Student: The target is an M15 family peptidase from a Desulfobacterales bacterium: MPNLTERDMLRLATCDVRWQMLLPKIAEKMWLMVIGGHRNEEKQNEAFRNGLTQVRWPNSKHNLEPSLAVDLAPLPLDWKNTRHFFELAAHVWAESLKNDVSVIWGGSFSFGDYGHFELR

The starting binder is a nanobody, numbered sequentially along its chain: DVQLVESGGGLVQAGGSLRLSCAASGFTVNDSIMEWGRQAPGKGREWVSGIKSKRDSTAYASSVKGRFTISRDNAKNTLYLQMNNLKPEDTALYYCARLDDEEPFRPRNYWGQGTQVTVSS

In silico complex, binder last:
Amino acid sequence: MPNLTERDMLRLATCDVRWQMLLPKIAEKMWLMVIGGHRNEEKQNEAFRNGLTQVRWPNSKHNLEPSLAVDLAPLPLDWKNTRHFFELAAHVWAESLKNDVSVIWGGSFSFGDYGHFELR
Amino acid sequence: DVQLVESGGGLVQAGGSLRLSCAASGFTVNDSIMEWGRQAPGKGREWVSGIKSKRDSTAYASSVKGRFTISRDNAKNTLYLQMNNLKPEDTALYYCARLDDEEPFRPRNYWGQGTQVTVSS
């Protein structure tokens, strides 16, 4: 997985095998990072306190083991560059369709969680 | 206290080469995603190259691919940009950046102040 860091791979390993299959293929097409996978109760509560999620433990797809959710960011990182996040979403959807995996993008949520992806 | 100090800029004729350095303190270069960007006069900021933490995985903007090489020296905690076959359009303020990926916060960039590269025709 030369396009994923050790940290990316550790986070990805906490996710459903479908993410483990898709993410290396997506990373071949777009330079990205994996921000998060599974969150235990402590990590979920911390994320909630810091405004990174609108959901309390155990109600997030990130709370499942393995996690059905993954957080990604396109590189170079610019949180204001929403077009770059749409490009990331396009690559995720294209790869998910090729592999018959149903994916929901957090960019469609009311609060706009552009880095969040989850399995249906 | 994160600091990034770029050096190695200067005036060079087209076709020439320069090596930029980015000395880092307050963090370990090898543990971070590191990037070079540039800003030409009157233009927006342009990403040039990146290198992933603990990996030789690199990426380049199409305008510099094949001419520029990003690298790091972990013993010196320093990031480099080797620039070959320089062109007048490469004239810009070059800066390095660190991508901070420390939980519980969102990843964010820290920037250096830059070093000027001027390529004469």

How does it sit?

Tutor: The structures and binding outcomes here are all computed predictions, not measurements. In the binder's CDR2, K52 hydrogen-bonds to the target backbone beside W31. In CDR3, D101 and E103 form salt bridges with the target's basic R7, R11 and K43, while L99 and P107 cover its hydrophobic M33, I35 and L77. This is our working design, replaced only when a step improves on it.

Student: Binder K52 bonds to the backbone of target N3 and L32, and binder P104 rests against target E46 and N50. Does K52R+P104D weaken binding?

Tutor: Yes, it is predicted to. R52 pairs with target D8 and D104 with target K43, but the N3 bond and binder D101's bridge to R11 disappear. The new pairs may not repay those losses.

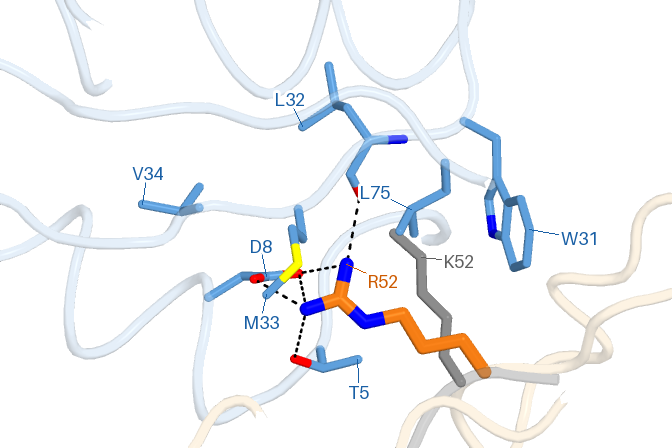
K52R among target D8, W31 and L32, with the old side chain gray, the new orange and target residues blue. In every panel, a dashed line is a polar contact in that particular model; only those that persist from model to model count as bonds in the text.

Student: Binder S53 grazes target T5, and A59 lies against target W31. Does S53A+A59D compromise recognition?

Tutor: No, predicted recognition is unaffected. Both positions keep the same contacts, which probably explains it.

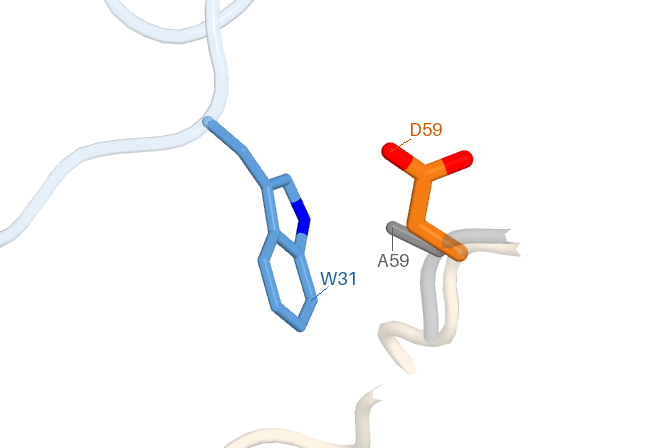
A59D beside target W31.

Student: Binder R106 leans on target L52 and W79. True or false: with R106K, the binder no longer binds as well as the working design.

Tutor: False; it is predicted to bind just as well. K106 finds no lasting partner, so the arginine's packing seems dispensable here.

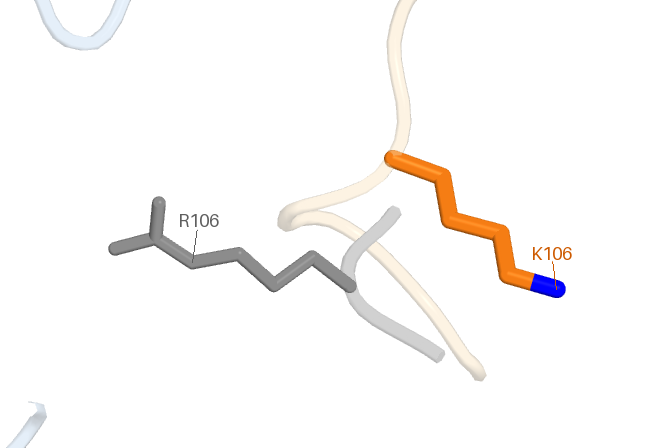
R106K, with the old binder overlaid on the new pose.

Student: Binder I33 only brushes target M33 and L75, as S53 does target T5. Should I33H+S53A be avoided?

Tutor: No, it boosts predicted binding, and both mutations enter the working design. H33 settles against target W31 and L75, while A53 stays peripheral. The ring may fill that surface better, though neither mutation is tested alone.

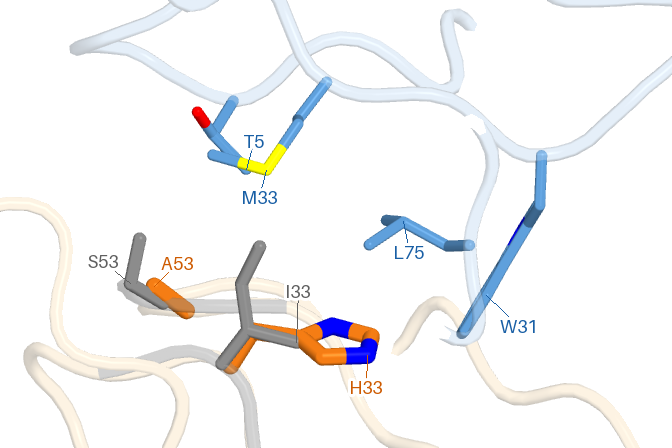
I33H+S53A with target T5, W31, M33 and L75.

Student: Binder P104 touches target E46. After P104R, does the binder bind more or less avidly?

Tutor: Apparently neither; modelled binding looks unchanged. R104 adds a salt bridge to E46 and a backbone hydrogen bond to target N50, perhaps offset by losing proline's rigidity.

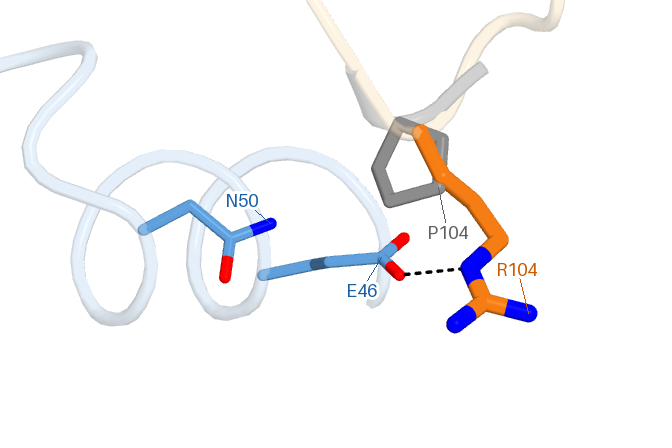
P104R near target E46 and N50.

Student: Besides its backbone bonds, binder K52 contacts target T5 and W31. Does K52Y weaken binding?

Tutor: Yes, severely, in the prediction, and no reliable pose emerges. A bulky ring probably cannot replace a slender chain whose amine reaches backbone carbonyls.

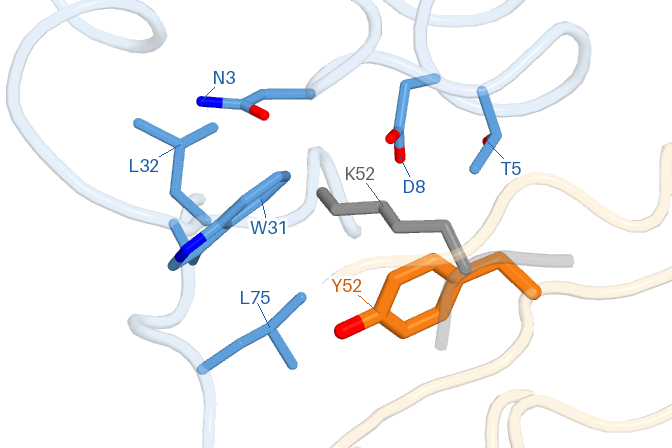
K52Y with target N3, T5, W31 and L32.

Student: Binder G50 hardly reaches target W31. Does G50I compromise recognition?

Tutor: No, computed recognition holds level. I50 meets target W31 and L75, but binder H33 loses W31 and K52 loses its bond to target L32, so the changes may cancel.

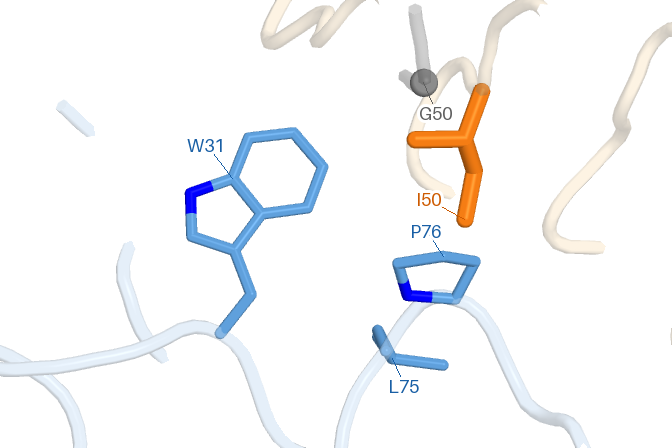
G50I beside target W31, L75 and P76.

Student: Binder E35 sits against target P76, and R106 against target L52 and W79. True or false: with E35Y+R106K, binding falls below the working design's.

Tutor: True, it is predicted to bind less well. Both positions keep their partners, but binder H33 loses target W31 and K54 loses target E6, suggesting a disturbed fit.

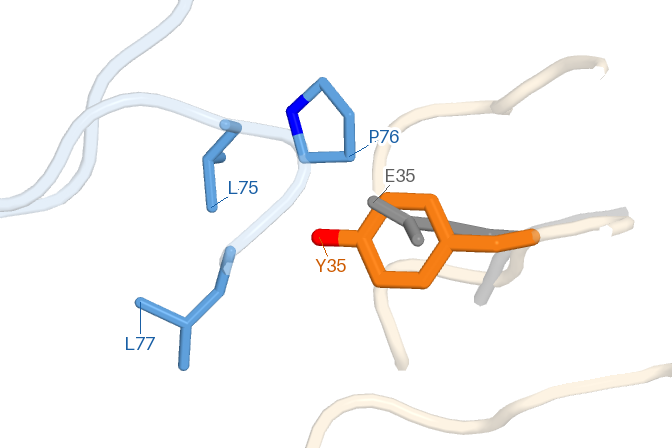
E35Y near target L75, P76 and L77.

Student: Binder F105 just skims target L52. Should F105L be avoided?

Tutor: Not necessarily; it is predicted to be neutral. L105 makes no consistent contact, and in this pose the ring probably had little to lose.

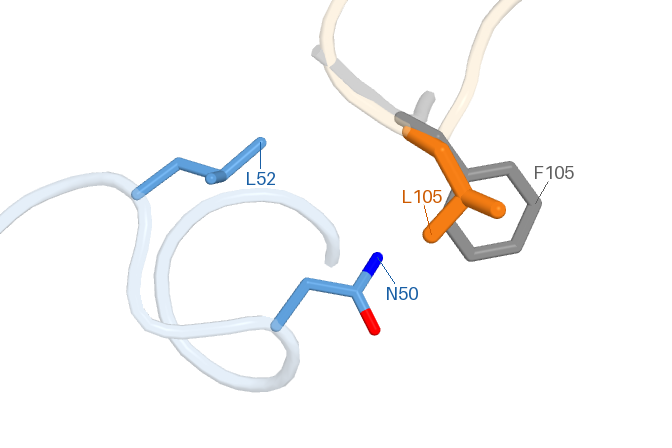
F105L with target N50 and L52.

Student: Binder R106 still lies on target L52 and W79. After R106K alone, now alongside H33 and A53, is binding more or less avid?

Tutor: Neither, by the prediction. K106 keeps both contacts. That points to E35Y as the likely liability when the two are paired.

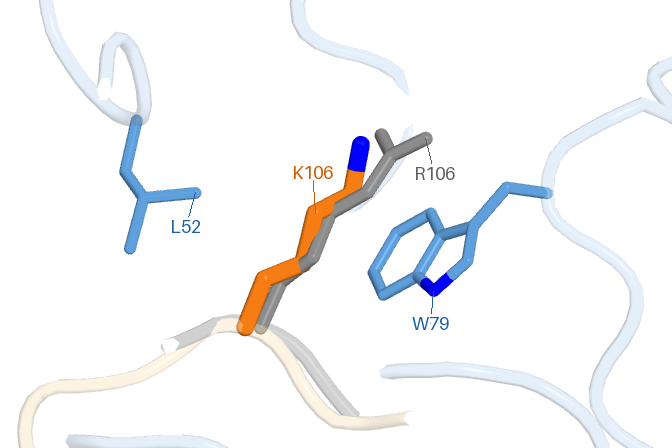
R106K beside target L52 and W79.

Student: Binder A53 scarcely meets target T5. Does A53Y weaken binding?

Tutor: Yes, predicted binding falls sharply. Y53 presses on target T5 and R7, while binder K54 loses its bridge to target E6 and D101 its backbone bond to R7. The ring may crowd that patch.

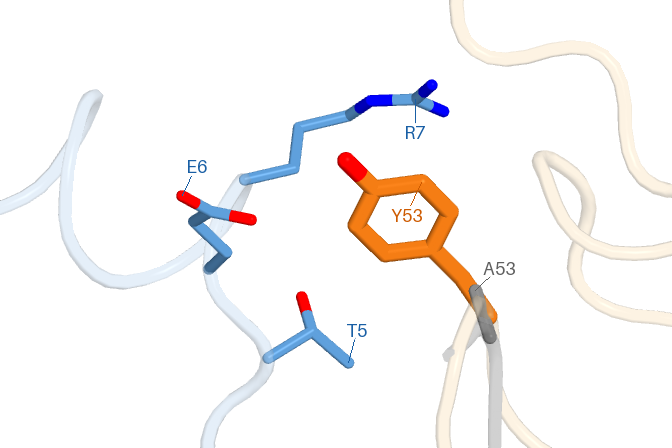
A53Y against target T5, E6 and R7.

Student: Binder D101 forms salt bridges with target R7 and R11, and R106 contacts target L52 and W79. Does D101K+R106E compromise recognition?

Tutor: Yes, predicted recognition is badly compromised, leaving no trustworthy pose. Lysine facing two arginines would plausibly be repelled, although the two charge reversals cannot be separated.

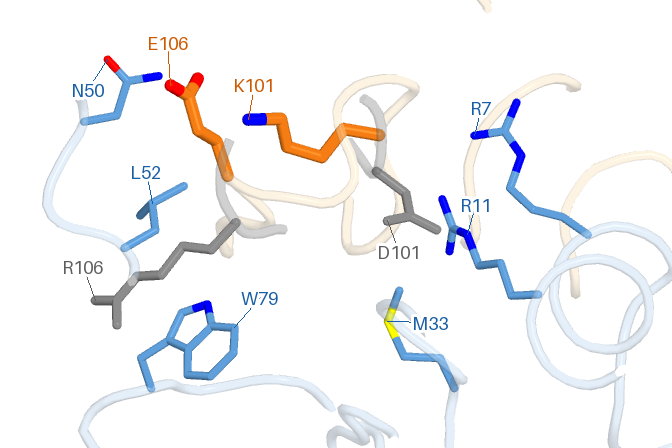
D101K+R106E with target R7, R11, L52 and W79.

Student: Take that same D101 together with binder R108, which grazes target L77. True or false: with D101M+R108L, the binder no longer binds as well.

Tutor: True, it is expected to bind far less well. M101 touches target R7 and M33 but cannot form salt bridges, and L108 has no regular partner. The missing acid is a likely cause, though R108L may contribute.

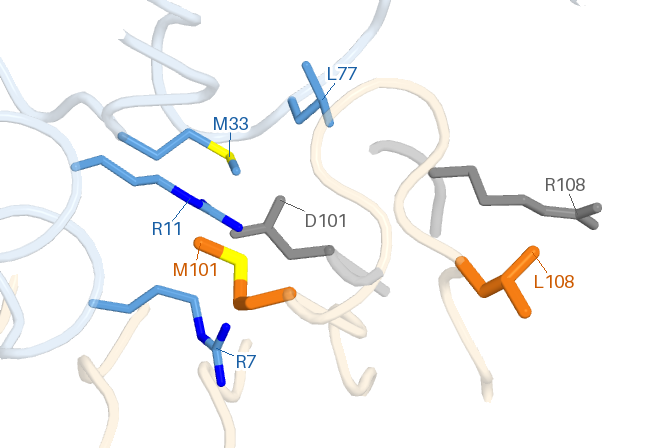
D101M+R108L with target R7, R11, M33 and L77.

Student: Back to binder K52, bonded to the backbone of target N3 and L32. Should K52F be avoided?

Tutor: Yes, predicted binding drops steeply. F52 lies against target N3, L4, T5 and W31, but makes neither hydrogen bond. As with tyrosine, a ring seems a poor substitute for the amine.

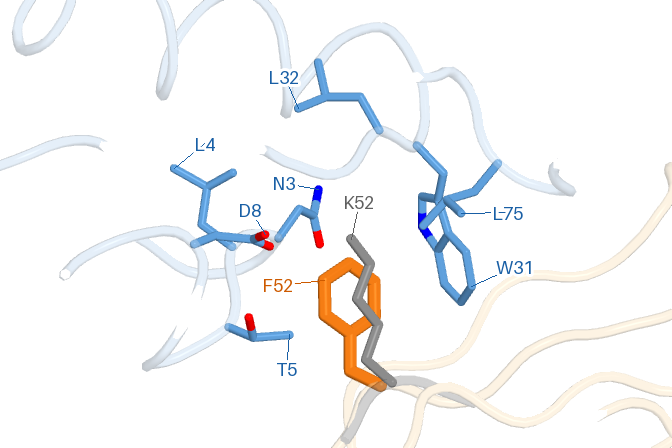
K52F among target N3, L4, T5 and W31.

Student: Binder N109 hydrogen-bonds to the backbone of target L77. After N109Y, does the binder bind more or less avidly?

Tutor: More avidly, the prediction suggests, so Y109 joins the working design. It keeps the bond and also rests on L77, which now meets binder P107 instead of L99. Covering that leucine with a ring probably helps.

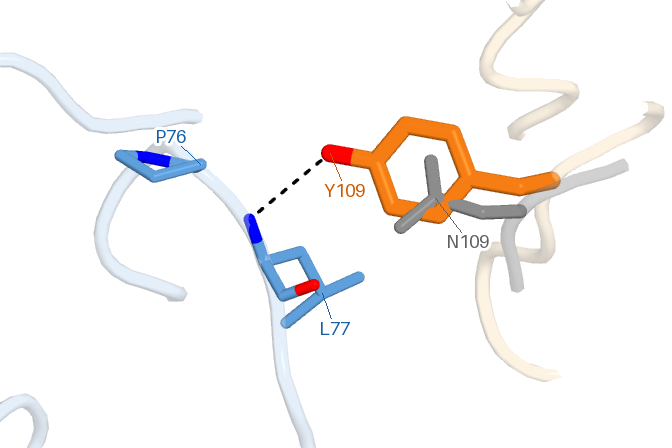
N109Y beside target P76 and L77.

Student: With Y109 in place, binder R106 still touches target L52 and W79. Does R106K weaken binding here?

Tutor: No, it strengthens predicted binding and is kept. K106 now forms a salt bridge with target E46, and binder F105 gains a backbone-to-backbone hydrogen bond with target I35. CDR3 appears to reseat, so a previously neutral mutation can pay off among different neighbours.

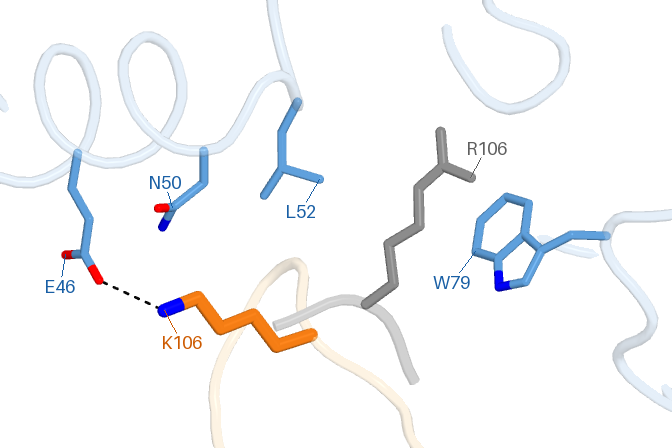
R106K with target E46, N50, L52 and W79.

Student: Binder K54 pairs with target E6, and F105 now lies along target I35, G36, G37, R39, H62 and D71. Does K54G+F105W compromise recognition?

Tutor: No, predicted recognition improves, and both mutations are kept. G54 gives up the salt bridge. W105 retains the I35 backbone bond and most of the packing, and adds a hydrogen bond to target D71. Its indole NH, which phenylalanine lacks, may explain the gain, but K54G could share the credit.

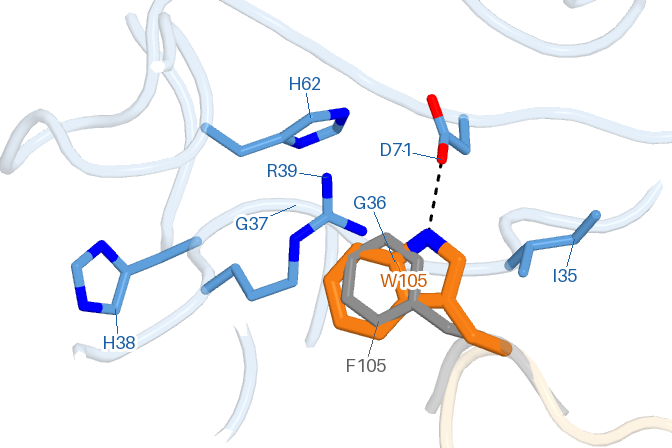
F105W among target I35, G36, G37, R39 and D71.

Student: Which design ranks highest overall?

Tutor: The one carrying I33H+S53A+K54G+F105W+R106K+N109Y, with a confidently modelled interface and far better predicted binding than the start: DVQLVESGGGLVQAGGSLRLSCAASGFTVNDSHMEWGRQAPGKGREWVSGIKAGRDSTAYASSVKGRFTISRDNAKNTLYLQMNNLKPEDTALYYCARLDDEEPWKPRYYWGQGTQVTVSS

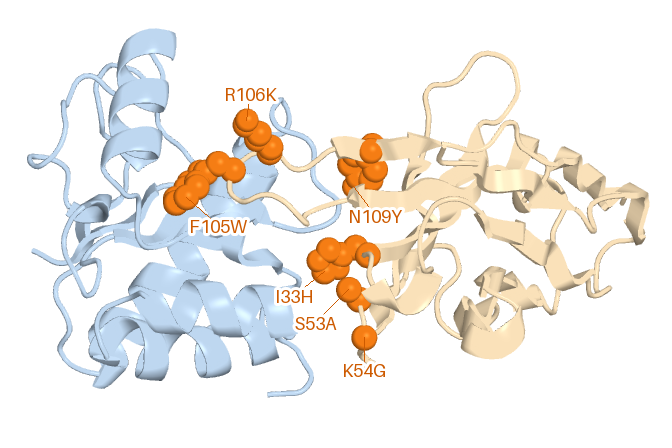
The whole final complex, with the target pale blue, the binder pale orange and side chains that differ from the start as orange spheres.

Student: What does this target want from a binder?

Tutor: The predictions favor lysine at binder position 52, reaching the backbone of target N3 and L32, and acids at 101 and 103, facing target R7, R11 and K43. They favor aromatic residues that both pack and hydrogen-bond: tryptophan at 105 by target I35 and D71, and tyrosine at 109 on target L77. With Y109 present, lysine is preferred at 106, opposite target E46. Binder H33 and A53 are favored as a pair.

They argue against rings at binder position 52, a bulky residue at 53 and, less certainly, tyrosine at 35 or losing the acid at 101. Extra contacts alone, as at binder positions 50 and 104, bring no predicted gain.